Reading a minibinder's interface with Death on curing protein

The starting design is a 72-residue minibinder against the Death on curing protein from Tsukamurella. Every structure and binding effect here is predicted; none is measured.

Target sequence: MTVHLDLELLLTIIDQAGLPGVRDHGLLESAALRPQTSVFGDDAYPTLDEQAAALMESIVRNHPLVDGNKRLGWLATVVFYGLNGVPLDAPEDPAYDLVIAVAEGRIDYHAGARLLASWTTSQWPHPIVKQVPLPGPRRAR

Starting binder: MKEKFKKMLAEAKKNHPGEKFDKLANAFTLNLPRIVRKGAEGNDPTDDEIVAIQEKLVGFVVKVTQIMKKRQ

This is the structural model for those sequences.
Amino acid sequence: MTVHLDLELLLTIIDQAGLPGVRDHGLLESAALRPQTSVFGDDAYPTLDEQAAALMESIVRNHPLVDGNKRLGWLATVVFYGLNGVPLDAPEDPAYDLVIAVAEGRIDYHAGARLLASWTTSQWPHPIVKQVPLPGPRRAR
Amino acid sequence: MKEKFKKMLAEAKKNHPGEKFDKLANAFTLNLPRIVRKGAEGNDPTDDEIVAIQEKLVGFVVKVTQIMKKRQ
């Protein structure tokens, strides 16, 4: 079952990351709900990657914060994948470029989802803590 | 940058064990360079600001773990 970010979790990200204040709580809540949107009885964003892309797009385009919307959009994406147990290993410059491209409307959520998916992996490369029921962390670096 | 962050998370985990802690801790560690880079919205942080961001992210992992436990 997918773990979705709700308003409380987004506010927690904003507070804990020290981002500038919320400009419009309604826009923030709408961004939180968008990944679960249904259209004609079907999920508008059926894959995890499409849900992440929709979340990021809503934040970076609709500007729920006074400032820091691109940073919130990326943080929310990382948290979303993290809570769902999917490692996102995004290269630094392409991730930056993706956020800008989405914010400027140059990439739609389908293309954004495909790019995000290409950065997902099947396993954490350097786990800090034991995550699986089976014993033995593999490495510490 | 990542090794210091990992040590901070390991210390915090002692009082906040849980699957959600582990998942978020790993997610932030894996993506730490992009998280600390501000991009078009501002200047890149100084070394002191990077440490402050890391501390805030640890606090975030702890807070979300507490929230998810309350939702059990």

The binder's second helix lies along target Trp74, Leu75, Val78 and Val79 and reaches target Tyr96. Its third helix covers the target helix running from Glu8 to Ala17, while its first touches target Ile128 and Val129. Each step alters the parent sequence, meaning the best design so far, and changes carry forward only when they improve on it.

Step 1. In what direction, if any, would Ile35Thr, Lys38Ile and Gly39Met move binding?

Prediction: Sharply upward, and all three enter the parent sequence. In helix 2, Thr35 trades packing on target Leu75 for a hydrogen bond and packing with Trp74. Ile38 rests against target Arg71, Trp74 and Tyr96, whereas lysine had no lasting partner, and Met39 reaches target Arg71 and Leu75. Added nonpolar packing probably helps, but no single change can take the credit.

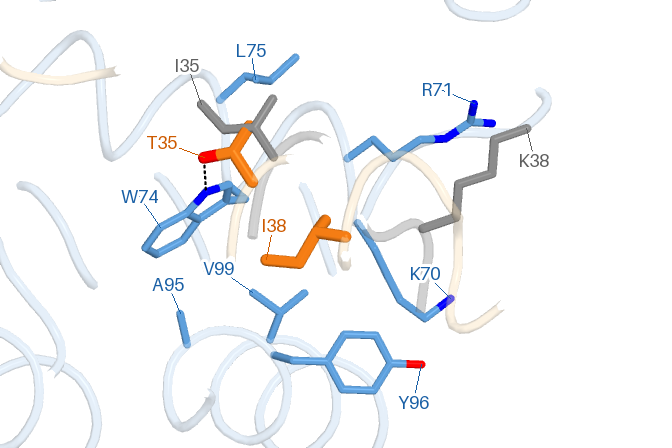
Lys38Ile and Ile35Thr near target Arg71, Trp74 and Tyr96, with old side chains gray, new ones orange and target residues blue. Only one of the repeated predictions is pictured each time, with dashes for its possible hydrogen bonds; a bond that most other predictions lack is treated as absent in the text.

Step 2. Does the variant with Thr35Met, Met68Tyr and Arg71Trp enhance binding?

Prediction: No, it greatly reduces binding. The variant cannot be placed reliably, so its contacts are unknown. It gives up the threonine bonded to target Trp74, the methionine against target Leu9 and Leu83, and the arginine paired with target Asp6 and Glu8; any of these could matter.

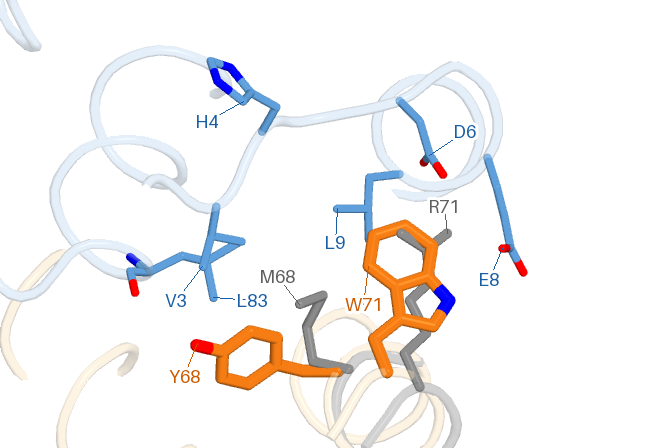
Arg71Trp and Met68Tyr, laid onto the earlier design's pose, near target Asp6, Glu8, Leu9 and Leu83.

Step 3. What is the call on Ala25Ser: keep, cut, or indifferent?

Prediction: Indifferent; binding is flat. This helix 2 alanine only grazes target Ile128, and serine finds no steady partner, so little seems to be at stake.

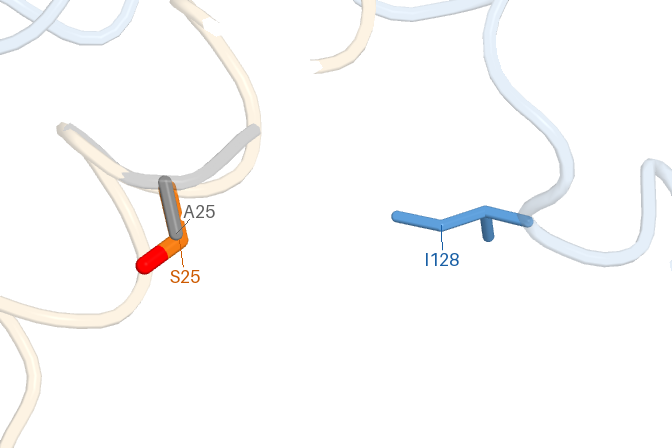
Ala25Ser near target Ile128.

Step 4. Does Ile38Phe confer improved recognition of the target?

Prediction: No; recognition is essentially unaffected. The ring retains target Trp74 and Tyr96 and exchanges Arg71 for Ala95 and Val99. Binder Met39 meanwhile shifts from target Arg71 and Leu75 to Ala17. Gains and losses may cancel.

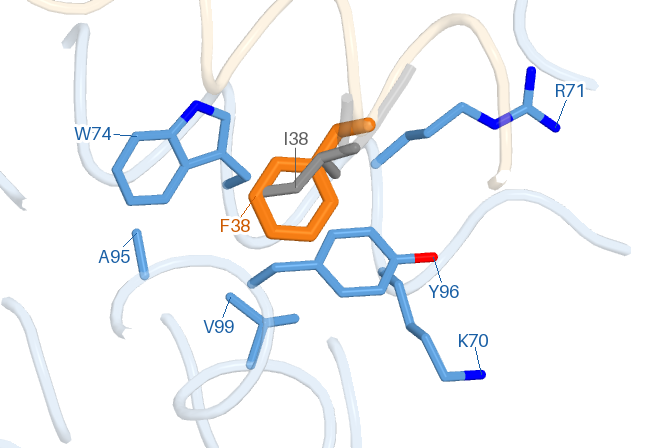
Ile38Phe among target Arg71, Trp74, Ala95, Tyr96 and Val99.

Step 5. Which way, if any, would Ala27Val, Met68Ile and Arg71Ser move binding?

Prediction: Downward. Val27 packs more fully than alanine on target Val78 and Gly82 and reaches Trp124, while Ile68 preserves contact with target Leu9 and Leu83. Ser71, near the end of helix 3, loses the salt bridges to target Asp6 and Glu8. That is a likely cost, though it is not isolated.

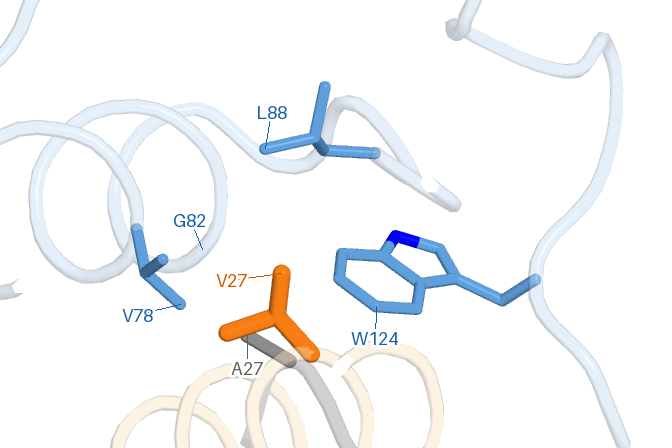
Ala27Val beside target Val78, Gly82 and Trp124.

Step 6. Does the Asp22Ala variant enhance binding?

Prediction: No, binding is about the same. Neither side chain holds a contact with the target from this spot early in helix 2, so the charge appears dispensable.

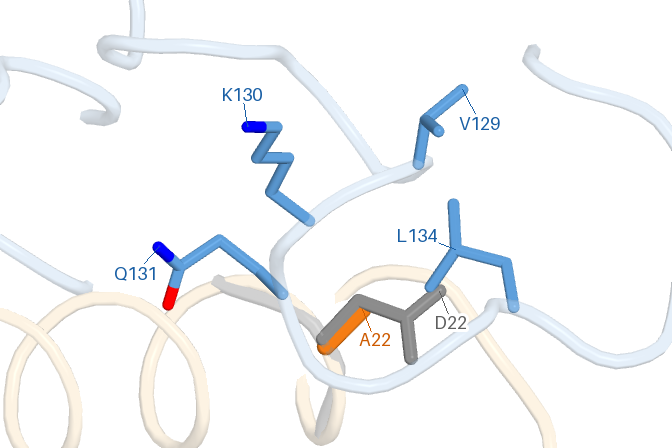
Asp22Ala near target Val129, Lys130 and Gln131.

Step 7. Keep, cut, or indifferent: how do Leu9Met, Lys13Gln and Asn26Lys fare together?

Prediction: Indifferent; binding holds level. The two helix 1 positions let go of target Ile128 and Val129. Position 26 swaps a hydrogen bond to the target Ile128 backbone for packing on Trp124. This stretch of the target seems to contribute little.

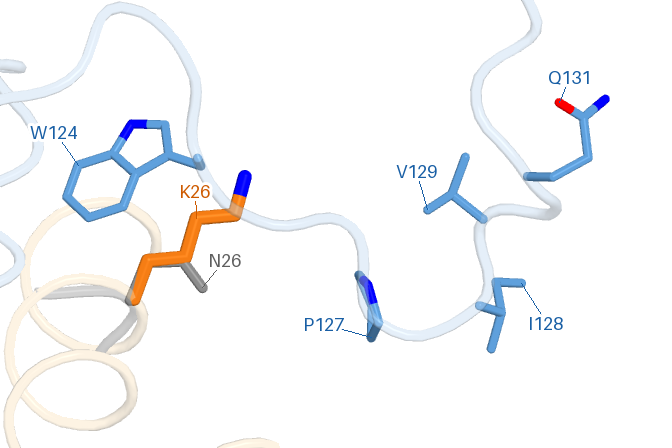
Asn26Lys near target Trp124, Ile128 and Val129.

Step 8. Does Leu57Trp improve recognition of the target?

Prediction: No, recognition worsens greatly. The helix 3 leucine just brushes target Leu75, and tryptophan gains no stable contact. Binder Phe28, Asn31 and Lys56 lose their packing on target Leu75, Trp74 and Ala17, respectively. The bulky ring may disturb how the binder's helices fit together.

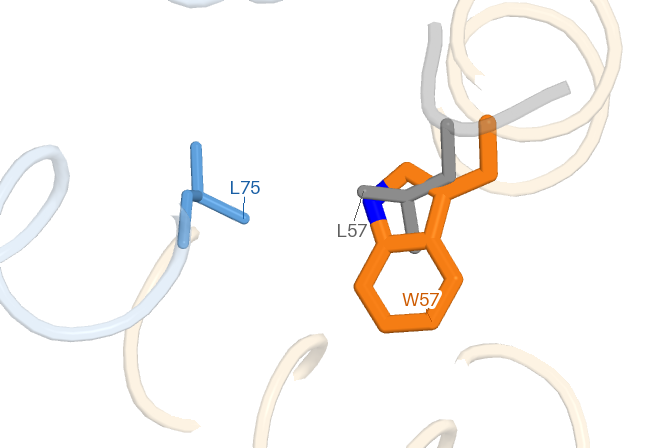
Leu57Trp near target Leu75.

Step 9. In what direction, if any, would Arg34Pro move binding?

Prediction: Strongly upward, and Pro34 joins the parent sequence. Arginine's salt bridge to target Asp89 and hydrogen bond to the Ala90 backbone disappear. Proline still packs against target Trp74, Ala90 and Ala95, and both it and binder Pro33 now meet target Glu92. A compact residue may seat helix 2 well enough to outweigh the lost polar bonds.

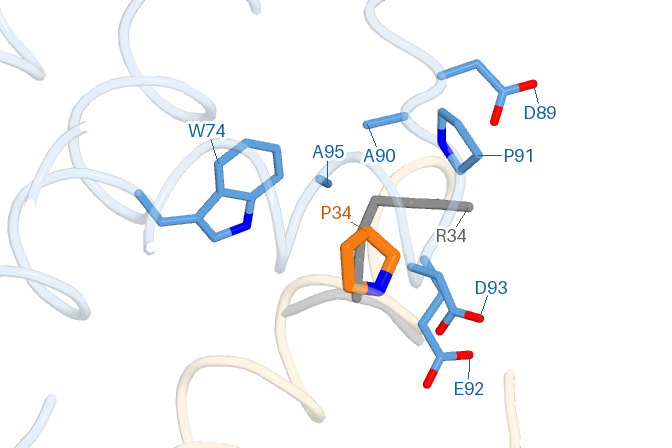
Arg34Pro among target Trp74, Asp89, Ala90, Glu92 and Ala95.

Step 10. Does combining Lys56Arg, Ile67Glu and Arg71Phe enhance binding?

Prediction: No, it reduces binding. Along helix 3, Arg56 still touches target Ala17. Glu67 keeps isoleucine's packing partners but brings a negative charge beside target Glu8, and Phe71 cannot form salt bridges to target Asp6 and Glu8. A poorer charge match is a plausible shared cause.

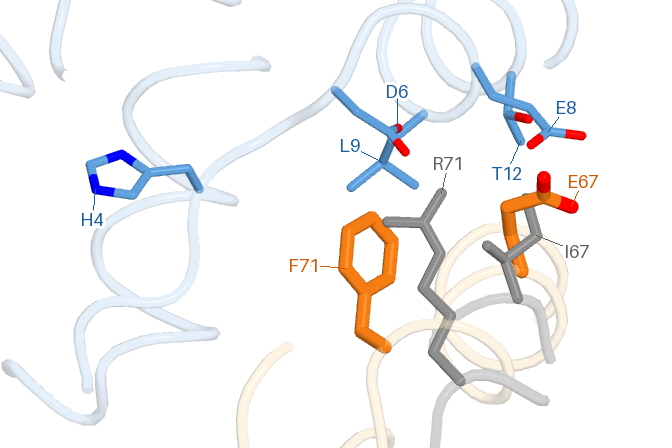
Ile67Glu and Arg71Phe near target Asp6, Glu8, Leu9 and Thr12.

Step 11. What is the call on Ile38Leu: keep, cut, or indifferent?

Prediction: Indifferent; binding barely moves. Leucine stays against target Trp74 and Tyr96 and trades Arg71 for Val99. Together with phenylalanine, this suggests that several hydrophobic shapes serve about equally.

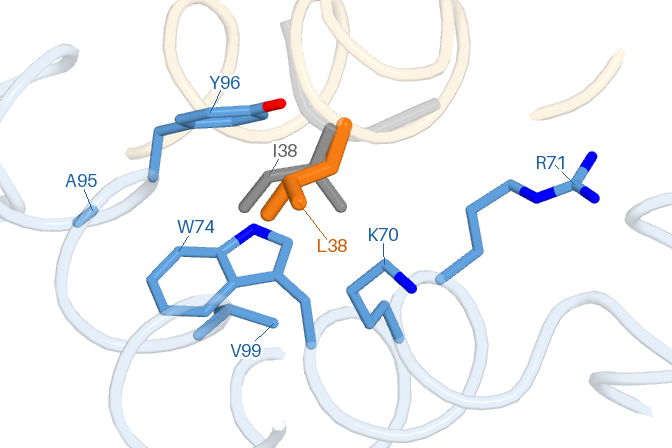
Ile38Leu among target Arg71, Trp74, Tyr96 and Val99.

Step 12. Do Lys23Glu, Arg37Leu and Met68Gly confer improved recognition?

Prediction: No, recognition worsens. Position 23 only skims the target either way. Leu37 still packs on target Glu92 and Tyr96 but loses the salt bridge to Asp93. Gly68 gives up target Leu9 and Leu83 and may loosen helix 3. These effects cannot be separated here.

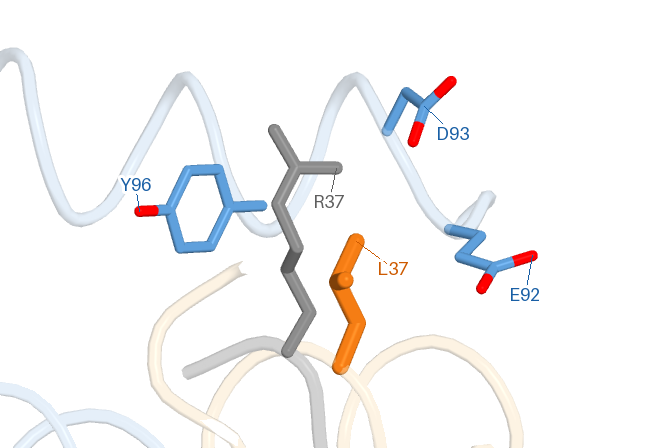
Arg37Leu beside target Glu92, Asp93 and Tyr96.

Step 13. Which way, if any, would Phe60Ile move binding?

Prediction: Upward, and Ile60 enters the parent sequence. From helix 3, phenylalanine touches target Ile13, Gln16, Leu75 and Val79; isoleucine keeps only Ile13 and Leu75. Binder Leu24 gains target Gly82. The contacts alone do not explain the improvement, though a smaller side chain may fit more easily.

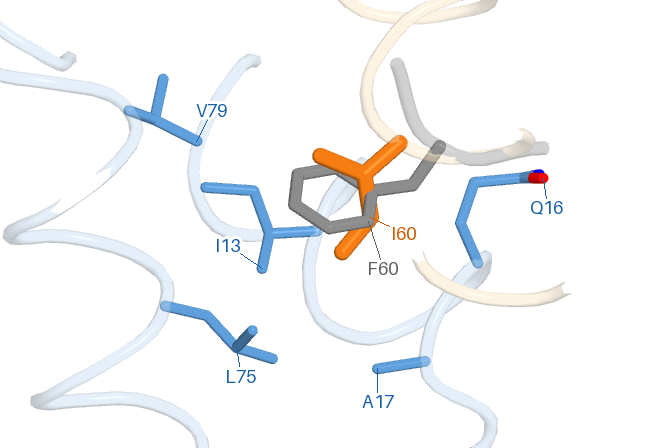
Phe60Ile among target Ile13, Gln16, Leu75 and Val79.

Step 14. Does the Pro34Ala variant enhance binding?

Prediction: No, binding is practically unaltered. Alanine only lightly touches proline's partners, target Trp74, Ala90, Glu92 and Ala95. The earlier gain therefore probably owes more to replacing the long arginine than to proline's ring.

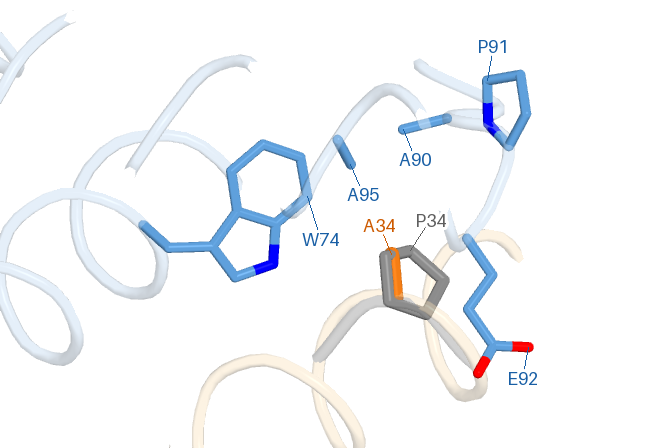
Pro34Ala near target Trp74, Ala90, Glu92 and Ala95.

Step 15. Keep, cut, or indifferent: what about Pro34Trp, Thr35Phe and Val64Asp?

Prediction: Cut; binding worsens sharply. Both rings find packing, but Phe35 cannot make threonine's hydrogen bond to target Trp74, and binder Asn31 loses its bond to the target Ala90 backbone. Asp64 leaves target Leu83 and sets a charge against Leu9. Crowding and a poorly solvated charge could both contribute.

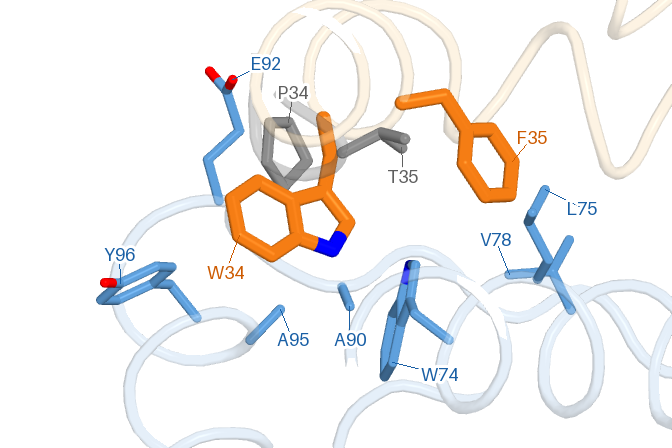
Pro34Trp and Thr35Phe near target Trp74, Leu75, Val78 and Tyr96.

Step 16. Does Arg37Lys confer improved recognition of the target?

Prediction: No; recognition stays much the same. Lysine preserves the packing on target Glu92 and Tyr96 and the salt bridge to Asp93, so either long, positive side chain appears adequate.

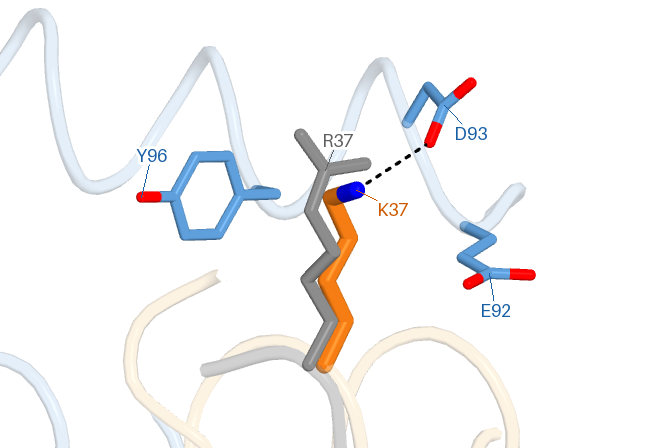
Arg37Lys beside target Glu92, Asp93 and Tyr96.

Step 17. In what direction, if any, would Asn31His move binding?

Prediction: Downward. This helix 2 asparagine hydrogen-bonds to the backbone of target Leu88 and Ala90. Histidine adds packing on target Trp74 and Val78 but keeps only the Leu88 bond, and binder Pro34 loses target Ala90. The small amide seems better matched to this loop.

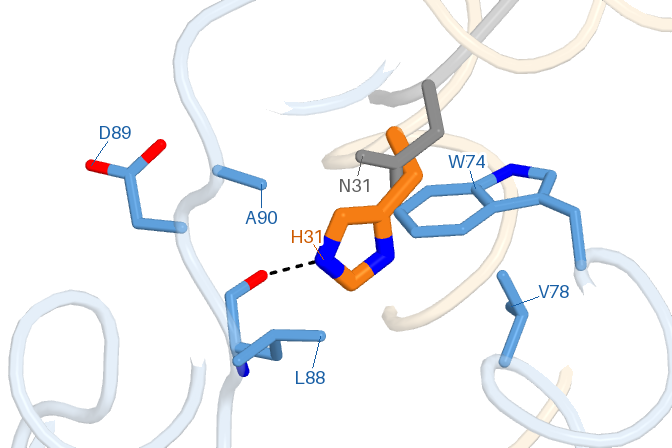
Asn31His among target Trp74, Val78, Leu88 and Ala90.

The best design overall carries Ile35Thr, Lys38Ile, Gly39Met, Arg34Pro and Phe60Ile, and is predicted to bind far better than the start.

Final binder: MKEKFKKMLAEAKKNHPGEKFDKLANAFTLNLPPTVRIMAEGNDPTDDEIVAIQEKLVGIVVKVTQIMKKRQ

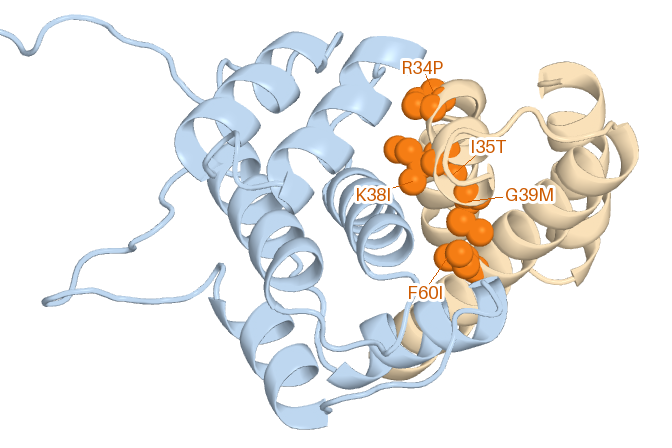
The final complex, with the target pale blue, the binder pale orange and side chains that differ from the start as orange spheres.

On helix 2, the predictions favor asparagine at 31 for the target's loop backbone, a compact proline or alanine at 34, and arginine or lysine at 37 facing target Asp93. They also favor, as a group, Thr35, a hydrophobic residue at 38 and Met39 around target Arg71, Trp74, Leu75 and Tyr96.

On helix 3, they favor isoleucine over phenylalanine at 60. Combined changes further suggest nonpolar side chains at 64, 67 and 68 around target Leu9, and arginine at 71 facing target Asp6 and Glu8. The predictions disfavor tryptophan at 57 and histidine at 31 and, less certainly, large rings at 34 and 35, acids at 64 and 67, and glycine at 68.